# A helical minibinder at the surface of a bacterial ABM domain

## The starting design and its interface

The starting design was a three-helix minibinder of 79 residues, modelled against a bacterial ABM domain-containing protein. All structures and outcomes described here were computed, and no affinity measurement supports them.

Target sequence: MLLQIYFKVSDENGRAFEEMFRDVYVPAMQVQEGYIGSRLLRLFSPEMHSEISARNTEFNYQMNLVFDTEENRRNWAASDEHSVAFPKAQALAEDVAWRAYDVAEEDSFK

Starting binder sequence: NEMVDELSRMFDEIEALIENGADPDEILDFYAQLVVAFDAFEDYVKRYGNDELEEHLREFSRRYAPVKEFAKEIYRYMA

Modelled complex:
Amino acid sequence: MLLQIYFKVSDENGRAFEEMFRDVYVPAMQVQEGYIGSRLLRLFSPEMHSEISARNTEFNYQMNLVFDTEENRRNWAASDEHSVAFPKAQALAEDVAWRAYDVAEEDSFK
Amino acid sequence: NEMVDELSRMFDEIEALIENGADPDEILDFYAQLVVAFDAFEDYVKRYGNDELEEHLREFSRRYAPVKEFAKEIYRYMA
């Protein structure tokens, strides 16, 4: 399964947010049963978005979190580690939202 | 100590929010501020601590535990 978490982060907090993901959020998830992997995504500049006719969003950062099951993702959300990590992410952001997905189909290449 | 006074006010406020049944989002917004402040105080005590500051840290840690458990119950139904 995939959880997407959207963050609105001020430009002055961007570096701190990226460092927090690496140093706080990733280690907190790595000890969880069912954790598969994650990515932190930074939105393209408004200029690059305009060049590809992309829809606007105020959420300039996105976490993509992959767990083997929704049960294990919920166990992560209820964990001691999450109760420290999520507040630290939230404290660096002006807004937070999320969506969860089943992976319907997947492809990969080297 | 200014950090002790600030944490004492923050614990008083979040404990009141929980007791009064405030909106879960309001509780979590304040909880996020509390986590940052508690972490900063814990680091301060580690570097510059004395018996008095360590006693305050133990007291705040006792108050923190039930607040954290309350936040975890809210997080269970979120992200």
């Amino acid at each position: 399964m995939l959880l997407q978490i959207y963050f609105k982060v001020s430009d002055e907090n961007g570096r701190a947010f990226e460092e927090m993901f690496r140093d706080v959020y990733v280690p907190a998830m790595q000890v969880q049963e069912g954790y598969i992997g994650s990515r932190l995504l930074r939105l393209f500049s408004p200029e690059m978005h305009s060049e590809i006719s992309a829809r606007n969003t105020e959420f300039n950062y996105q976490m993509n979190l992959v767990f083997d099951t929704e049960e294990n993702r919920r166990n992560w959300a209820a964990s001691d580690e999450h109760s420290v990590a999520f507040p630290k992410a939230q404290a660096l952001a002006e807004d937070v939202a999320w969506r969860a997905y089943d992976v319907a189909e997947e492809d990969s290449f080297k | 100590n200014e950090m002790v006074d600030e944490l004492s006010r923050m614990f008083d406020e979040i404990e009141a929010l929980i007791e009064n049944g405030a909106d879960p989002d309001e509780i979590l917004d304040f909880y996020a501020q509390l986590v940052v402040a508690f972490d900063a105080f814990e680091d301060y005590v580690k570097r510059y601590g004395n018996d008095e500051l360590e006693e305050h840290l133990r007291e705040f840690s006792r108050r923190y535990a039930p607040v954290k458990e309350f936040a975890k119950e809210i997080y269970r139904y979120m992200a």

The binder's second helix laid Tyr31, Ala32 and Val35 over target Pro87, flanked by a hydrogen bond from Asp29 to target Gln90 and a salt bridge from Asp39 to target Lys88. On the third helix, Lys72 paired with target Asp80, Tyr75 lay against target His82, Ser83, Phe86 and Pro87, and Arg76 met target Ala78. The terminal Met78 and Ala79 reached Trp98 on a target strand.

Each mutant of the binder was made from, and compared with, the best design so far, termed the baseline.

## The charged contacts and the central aromatic residue

Asp39Ser left the ranking essentially unchanged. Serine gave up the salt bridge and only grazed target Lys88, suggesting that this ion pair contributed little.

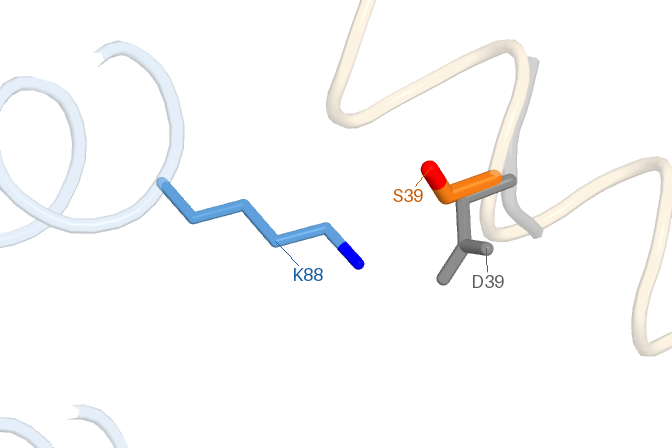
Asp39Ser beside target Lys88, with the old side chain in gray, the new one in orange and the target in blue. These views use one predicted model apiece and draw its polar contacts as dashes; a bond that most other predictions lack is treated as absent in the text.

Lys72Leu ranked far lower. The lysine had run along target Ala78, Ser79, Asp80 and Ser83, whereas the mutant could not be placed reliably. A branched hydrocarbon probably suited this polar patch poorly, having nothing to offer the carboxylate of Asp80.

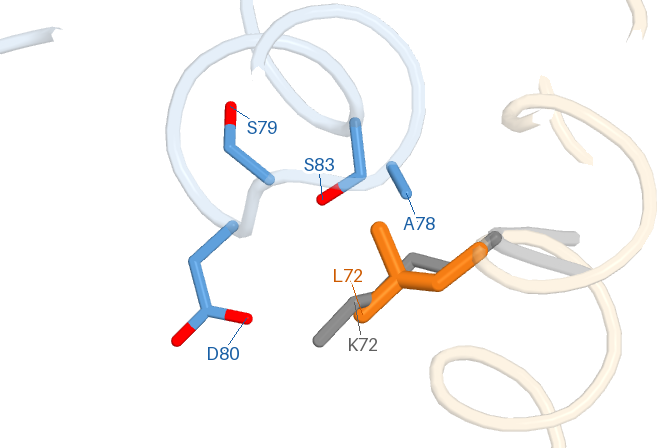
Lys72Leu with target Ala78, Ser79, Asp80 and Ser83.

Lys72Arg was predicted to improve binding and became the baseline. Arginine stayed against target Ser79, Asp80 and Ser83 but exchanged the salt bridge for a hydrogen bond to the backbone of target Ala78. Its longer reach and additional donor groups may have favored this arrangement.

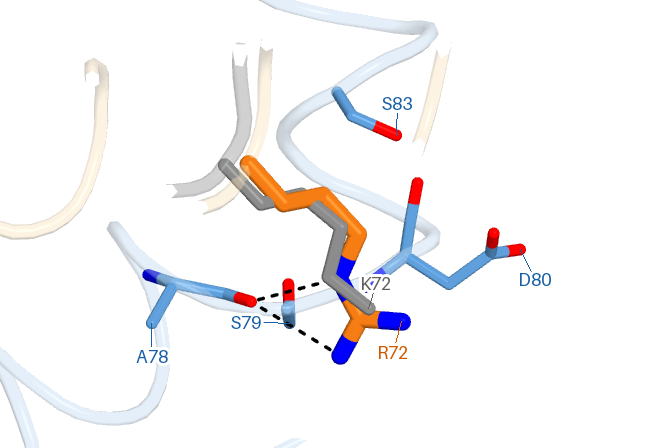
Lys72Arg with target Ala78, Ser79, Asp80 and Ser83.

Tyr75Ser underperformed severely in silico. The ring had covered target His82, Ser83, Phe86 and Pro87, and without it no dependable binding mode emerged. Serine retained a hydroxyl but presumably lacked the surface needed to span these residues.

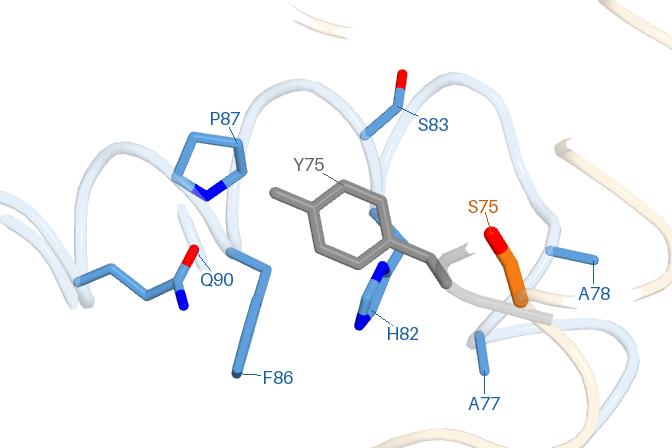
Tyr75Ser among target residues including His82, Ser83, Phe86 and Pro87.

## The binder's C-terminus and the surface around target Pro87

The double mutant Tyr44Leu and Ala79Leu came out ahead in the prediction, and both mutations were carried forward. Binder position 44 had no persistent target contact in either form. At position 79, leucine kept the contact with target Trp98 and the backbone hydrogen bond to target His82, while trading target Leu3 for Ile5 and Phe86. Better filling of this hydrophobic pocket was the likely explanation, although the two mutations were not separated.

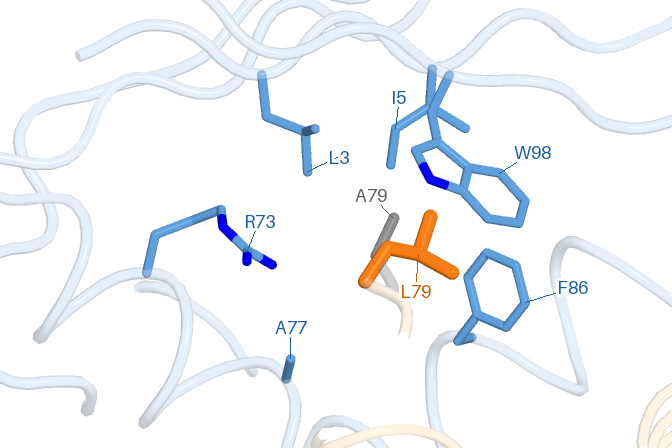
Ala79Leu with target Leu3, Ile5, Phe86 and Trp98.

With Arg76Val, the modelled interaction became weaker. Valine still touched target Ala78, but neighboring binder residues lost contacts: Arg72 with target Asp80, Met78 with target Trp98, and Leu79 with target Ile5. Being β-branched and less suited to helices, valine may have disturbed the seating of the helix end.

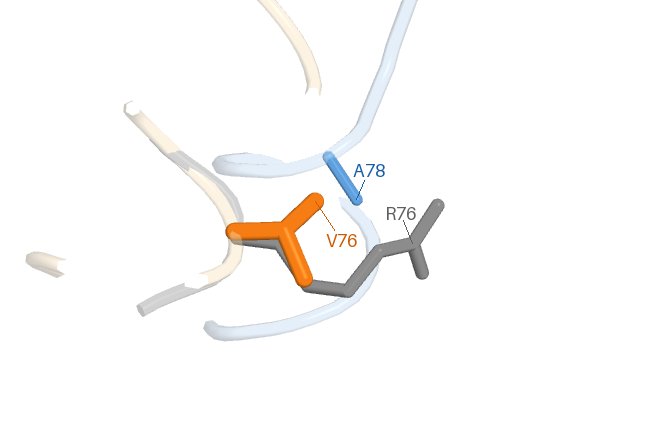
Arg76Val beside target Ala78.

Combining Asp29Lys, Asp39Ser, Leu44Tyr and Leu79Ile made no appreciable difference to the ranking, so the baseline stood. The hydrogen bond to target Gln90 and the salt bridge to target Lys88 both disappeared, while isoleucine preserved the pocket contacts and added target Leu3. Unless opposing effects cancelled, both polar links were dispensable and position 44 mattered little.

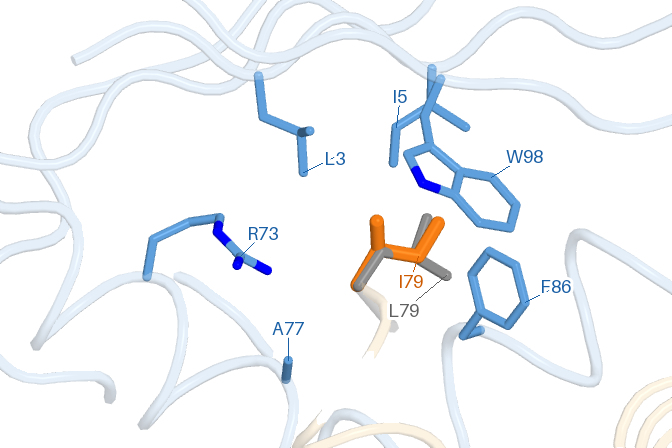
Leu79Ile with target Leu3, Ile5, Phe86 and Trp98.

The mutant carrying Leu28Phe, Tyr31Lys, Asp39Ser and Leu79Glu fell far behind in the prediction, and its placement was uncertain. It removed a tyrosine that had rested on target Pro87 and hydrogen-bonded to the backbone of target Ser83, and it put a carboxylate where leucine had met hydrophobic side chains. Either change could have been costly, but their shares, and that of Leu28Phe, remained unresolved.

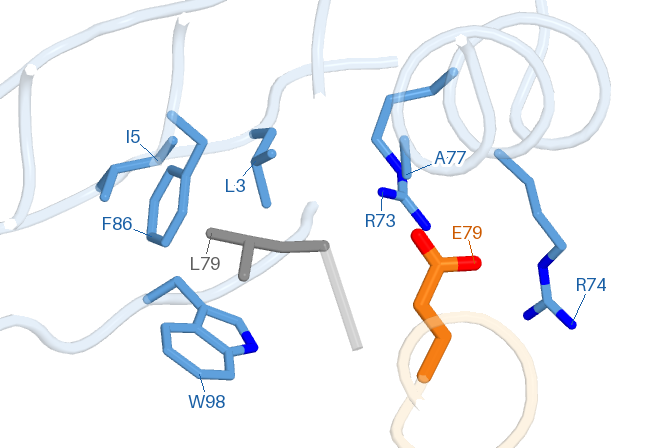
Leu79Glu, laid onto the earlier design's pose, with target Leu3, Ile5, Arg73, Phe86 and Trp98.

Together, Leu28Met, Ala32Asn, Tyr75Phe and Met78Gly were predicted to impair binding greatly. Phenylalanine kept the tyrosine's contacts and asparagine gained a hydrogen bond to target Gln90, but glycine lost the contact with target Trp98. Elsewhere, binder Asp29 lost its hydrogen bond to Gln90, and binder Val35 and Arg72 no longer rested against target Lys88 and Ser83, respectively. Removing the methionine side chain and loosening the helix end was one plausible cause.

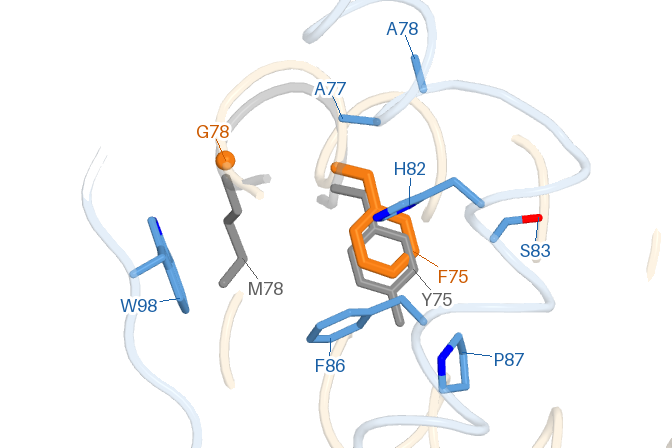
Tyr75Phe and Met78Gly with target His82, Ser83, Phe86 and Trp98.

Arg72Met with Leu79Ile ranked lower. Isoleucine reproduced the leucine's contacts, while methionine remained against target Asp80 and Ser83 but lost target Ser79 and the hydrogen bond to target Ala78. Since isoleucine had appeared tolerable earlier, the loss of charge and hydrogen bonding at position 72 was the likelier cause.

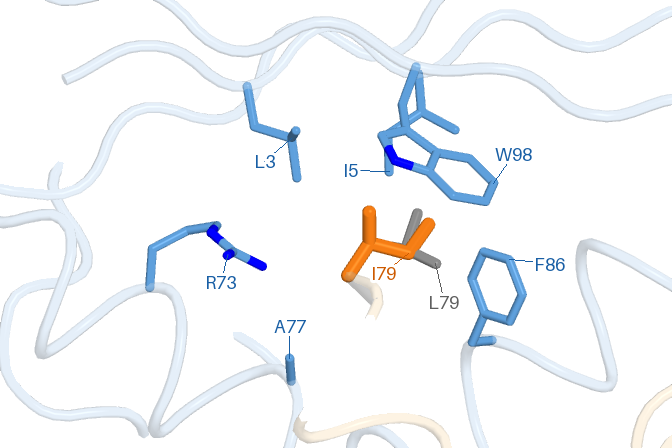
Leu79Ile among target residues including Ile5, Phe86 and Trp98.

For Leu28Met, Arg76Val, Met78Gln and Leu79Ile in combination, the modelled interaction was much weaker. The contacts did not explain this, since the mutated positions kept their partners and binder Tyr75 even gained target Pro87. Arg76Val had been unfavorable alone, and a polar glutamine against target Trp98 may have added to the penalty.

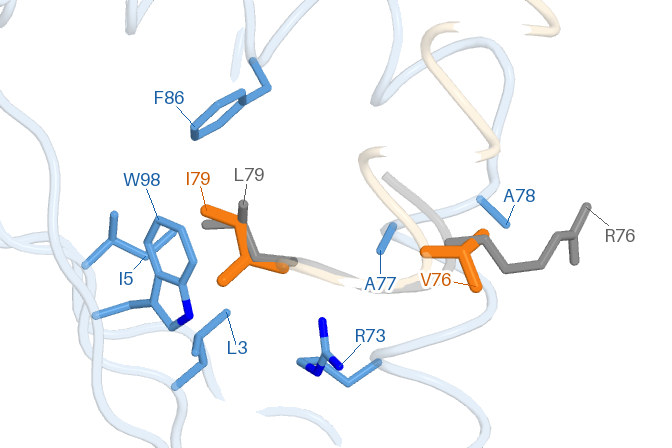
Leu79Ile and Arg76Val with target Leu3, Ile5, Ala78, Phe86 and Trp98.

## Along the target helix from Asp80 to Ala91

The mutant bearing Glu26Asp, Asp29Lys, Lys68Gln and Arg72Lys outperformed the baseline in silico and replaced it. Binder Lys68 had formed a salt bridge with target Asp80; glutamine instead hydrogen-bonded to target Ser83, and the restored Lys72 took over the salt bridge. Binder Lys29 only brushed target Gln90, and position 26 made no lasting contact. Positions 68 and 72 may have divided their polar partners more favorably, though no single mutation could be credited. Arginine's earlier advantage at position 72 may thus have depended on its neighbors.

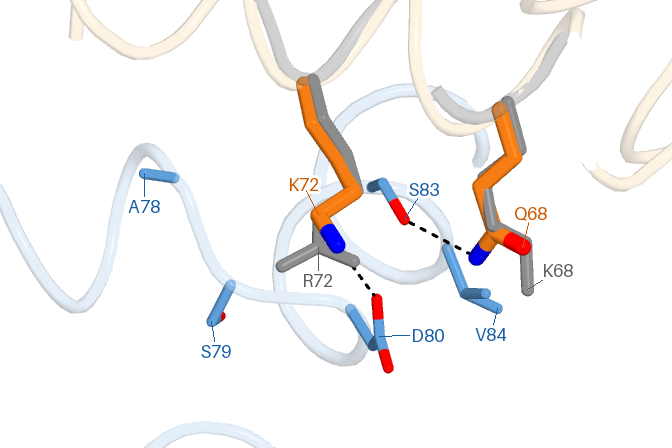
Arg72Lys and Lys68Gln with target Ala78, Ser79, Asp80, Ser83 and Val84.

Ala32Trp with Glu69Arg ranked much lower. The contacts offered no clear reason: tryptophan kept target Pro87 and Gln90 and added Ala91, while arginine removed a negative charge near target Asp80 without finding a stable partner. Binder Val35 newly touched target Val84, so the bulky indole might have shifted the second helix.

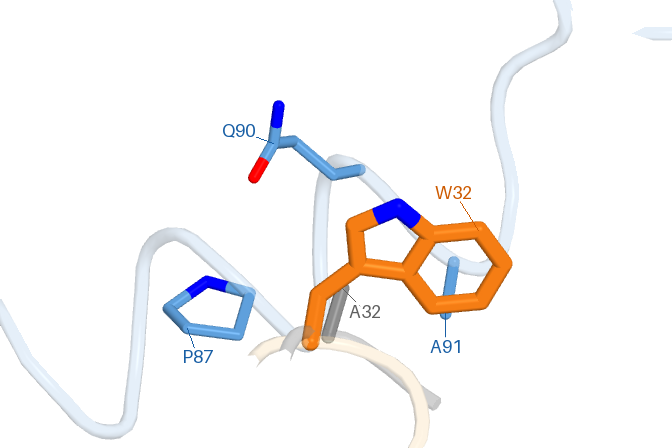
Ala32Trp with target Pro87, Gln90 and Ala91.

## The third helix and the terminal pocket

Gln33Arg with Leu79Ala came out behind in the prediction. Neither residue at binder position 33 engaged the target consistently. Alanine retained target Trp98 and the backbone hydrogen bond to target His82 but no longer reached Ile5 or Phe86. A new hydrogen bond from the Met78 backbone to target Arg73 apparently did not compensate, supporting the earlier case for a larger hydrophobic residue at position 79.

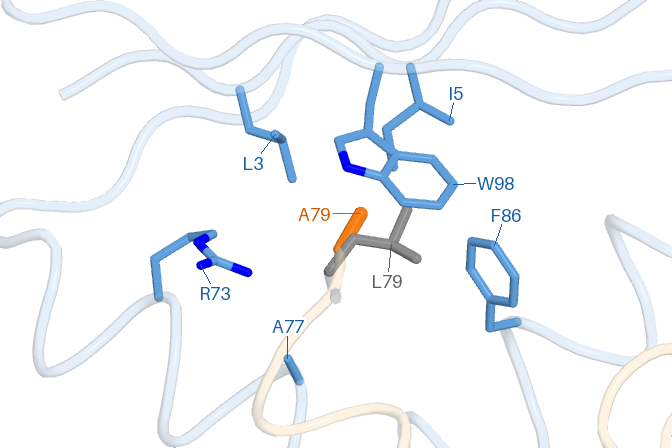
Leu79Ala with target Ile5, Arg73, Phe86 and Trp98.

The combination of Asp12Thr, Phe38Tyr, Lys46Ala and Gln68Leu was predicted to impair binding severely. Of these positions, only 68 contacted the target steadily, and leucine lay against target Ser83 without hydrogen bonding. Binder Leu79 also lost target Ile5, and its backbone hydrogen bond moved from target His82 to Arg73. The lost polar contact may have mattered, but indirect effects of the other mutations on the helical bundle could not be excluded.

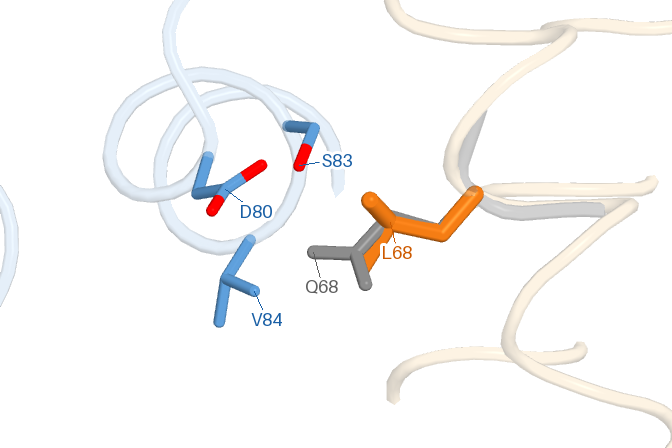
Gln68Leu with target Asp80, Ser83 and Val84.

Arg76Lys ranked about level with the baseline and was not retained. Lysine maintained the contact with target Ala78. Valine had done so too, suggesting that a long, helix-compatible or positively charged side chain mattered more than this contact alone.

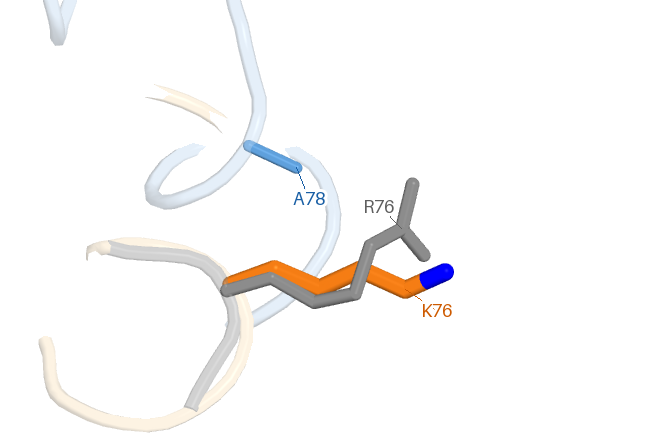
Arg76Lys beside target Ala78.

His56Asp with Arg76Lys left the prediction much as it was, and the baseline was kept. Lysine again met target Ala78, and binder position 56 had no persistent target partner before or after mutation.

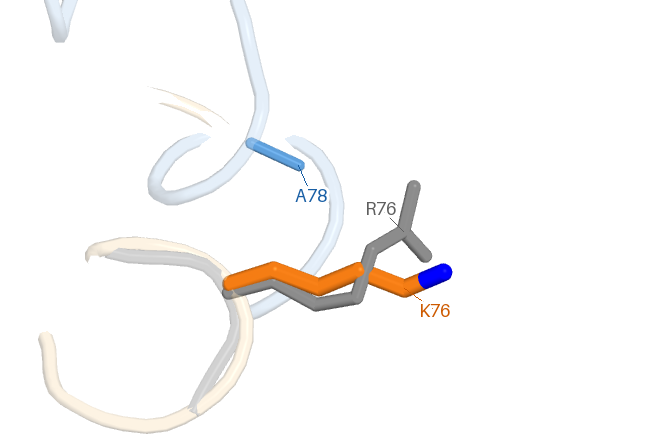
Arg76Lys in the double mutant, beside target Ala78.

## The resulting interface

The best design overall was the mutant that introduced Gln68, and it ranked far higher than the starting design, with a confidently predicted interface. It carried Glu26Asp, Asp29Lys, Tyr44Leu, Lys68Gln and Ala79Leu, position 72 having returned to lysine.

Final binder sequence: NEMVDELSRMFDEIEALIENGADPDDILKFYAQLVVAFDAFEDLVKRYGNDELEEHLREFSRRYAPVQEFAKEIYRYML

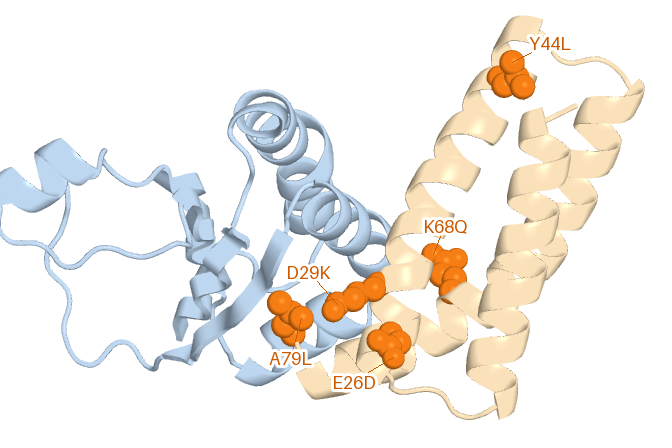
The final complex, with the target in pale blue, the binder in pale orange and side chains that differ from the start as orange spheres.

The predictions favored a binder that matched two adjoining target surfaces. For the hydrophobic surface around target Ile5, Phe86 and Trp98, they favored an aromatic ring at binder position 75, leucine or isoleucine at 79 and probably methionine at 78. For the polar patch around target Asp80 and Ser83, they favored lysine or arginine at binder position 72, with Lys72 and Gln68 paired in the best design, and arginine or lysine nearby at 76. Binder Tyr31 and a small residue at 32 seemed worth preserving over target Pro87, although that evidence came only from combined mutations, while the acidic residues at 29 and 39 appeared dispensable.

The changes to avoid, according to the predictions, were a nonpolar residue at binder position 72, serine at 75 and valine at 76. Less certainly, they also included leucine at 68, glycine or glutamine at 78, and a small or acidic residue at 79.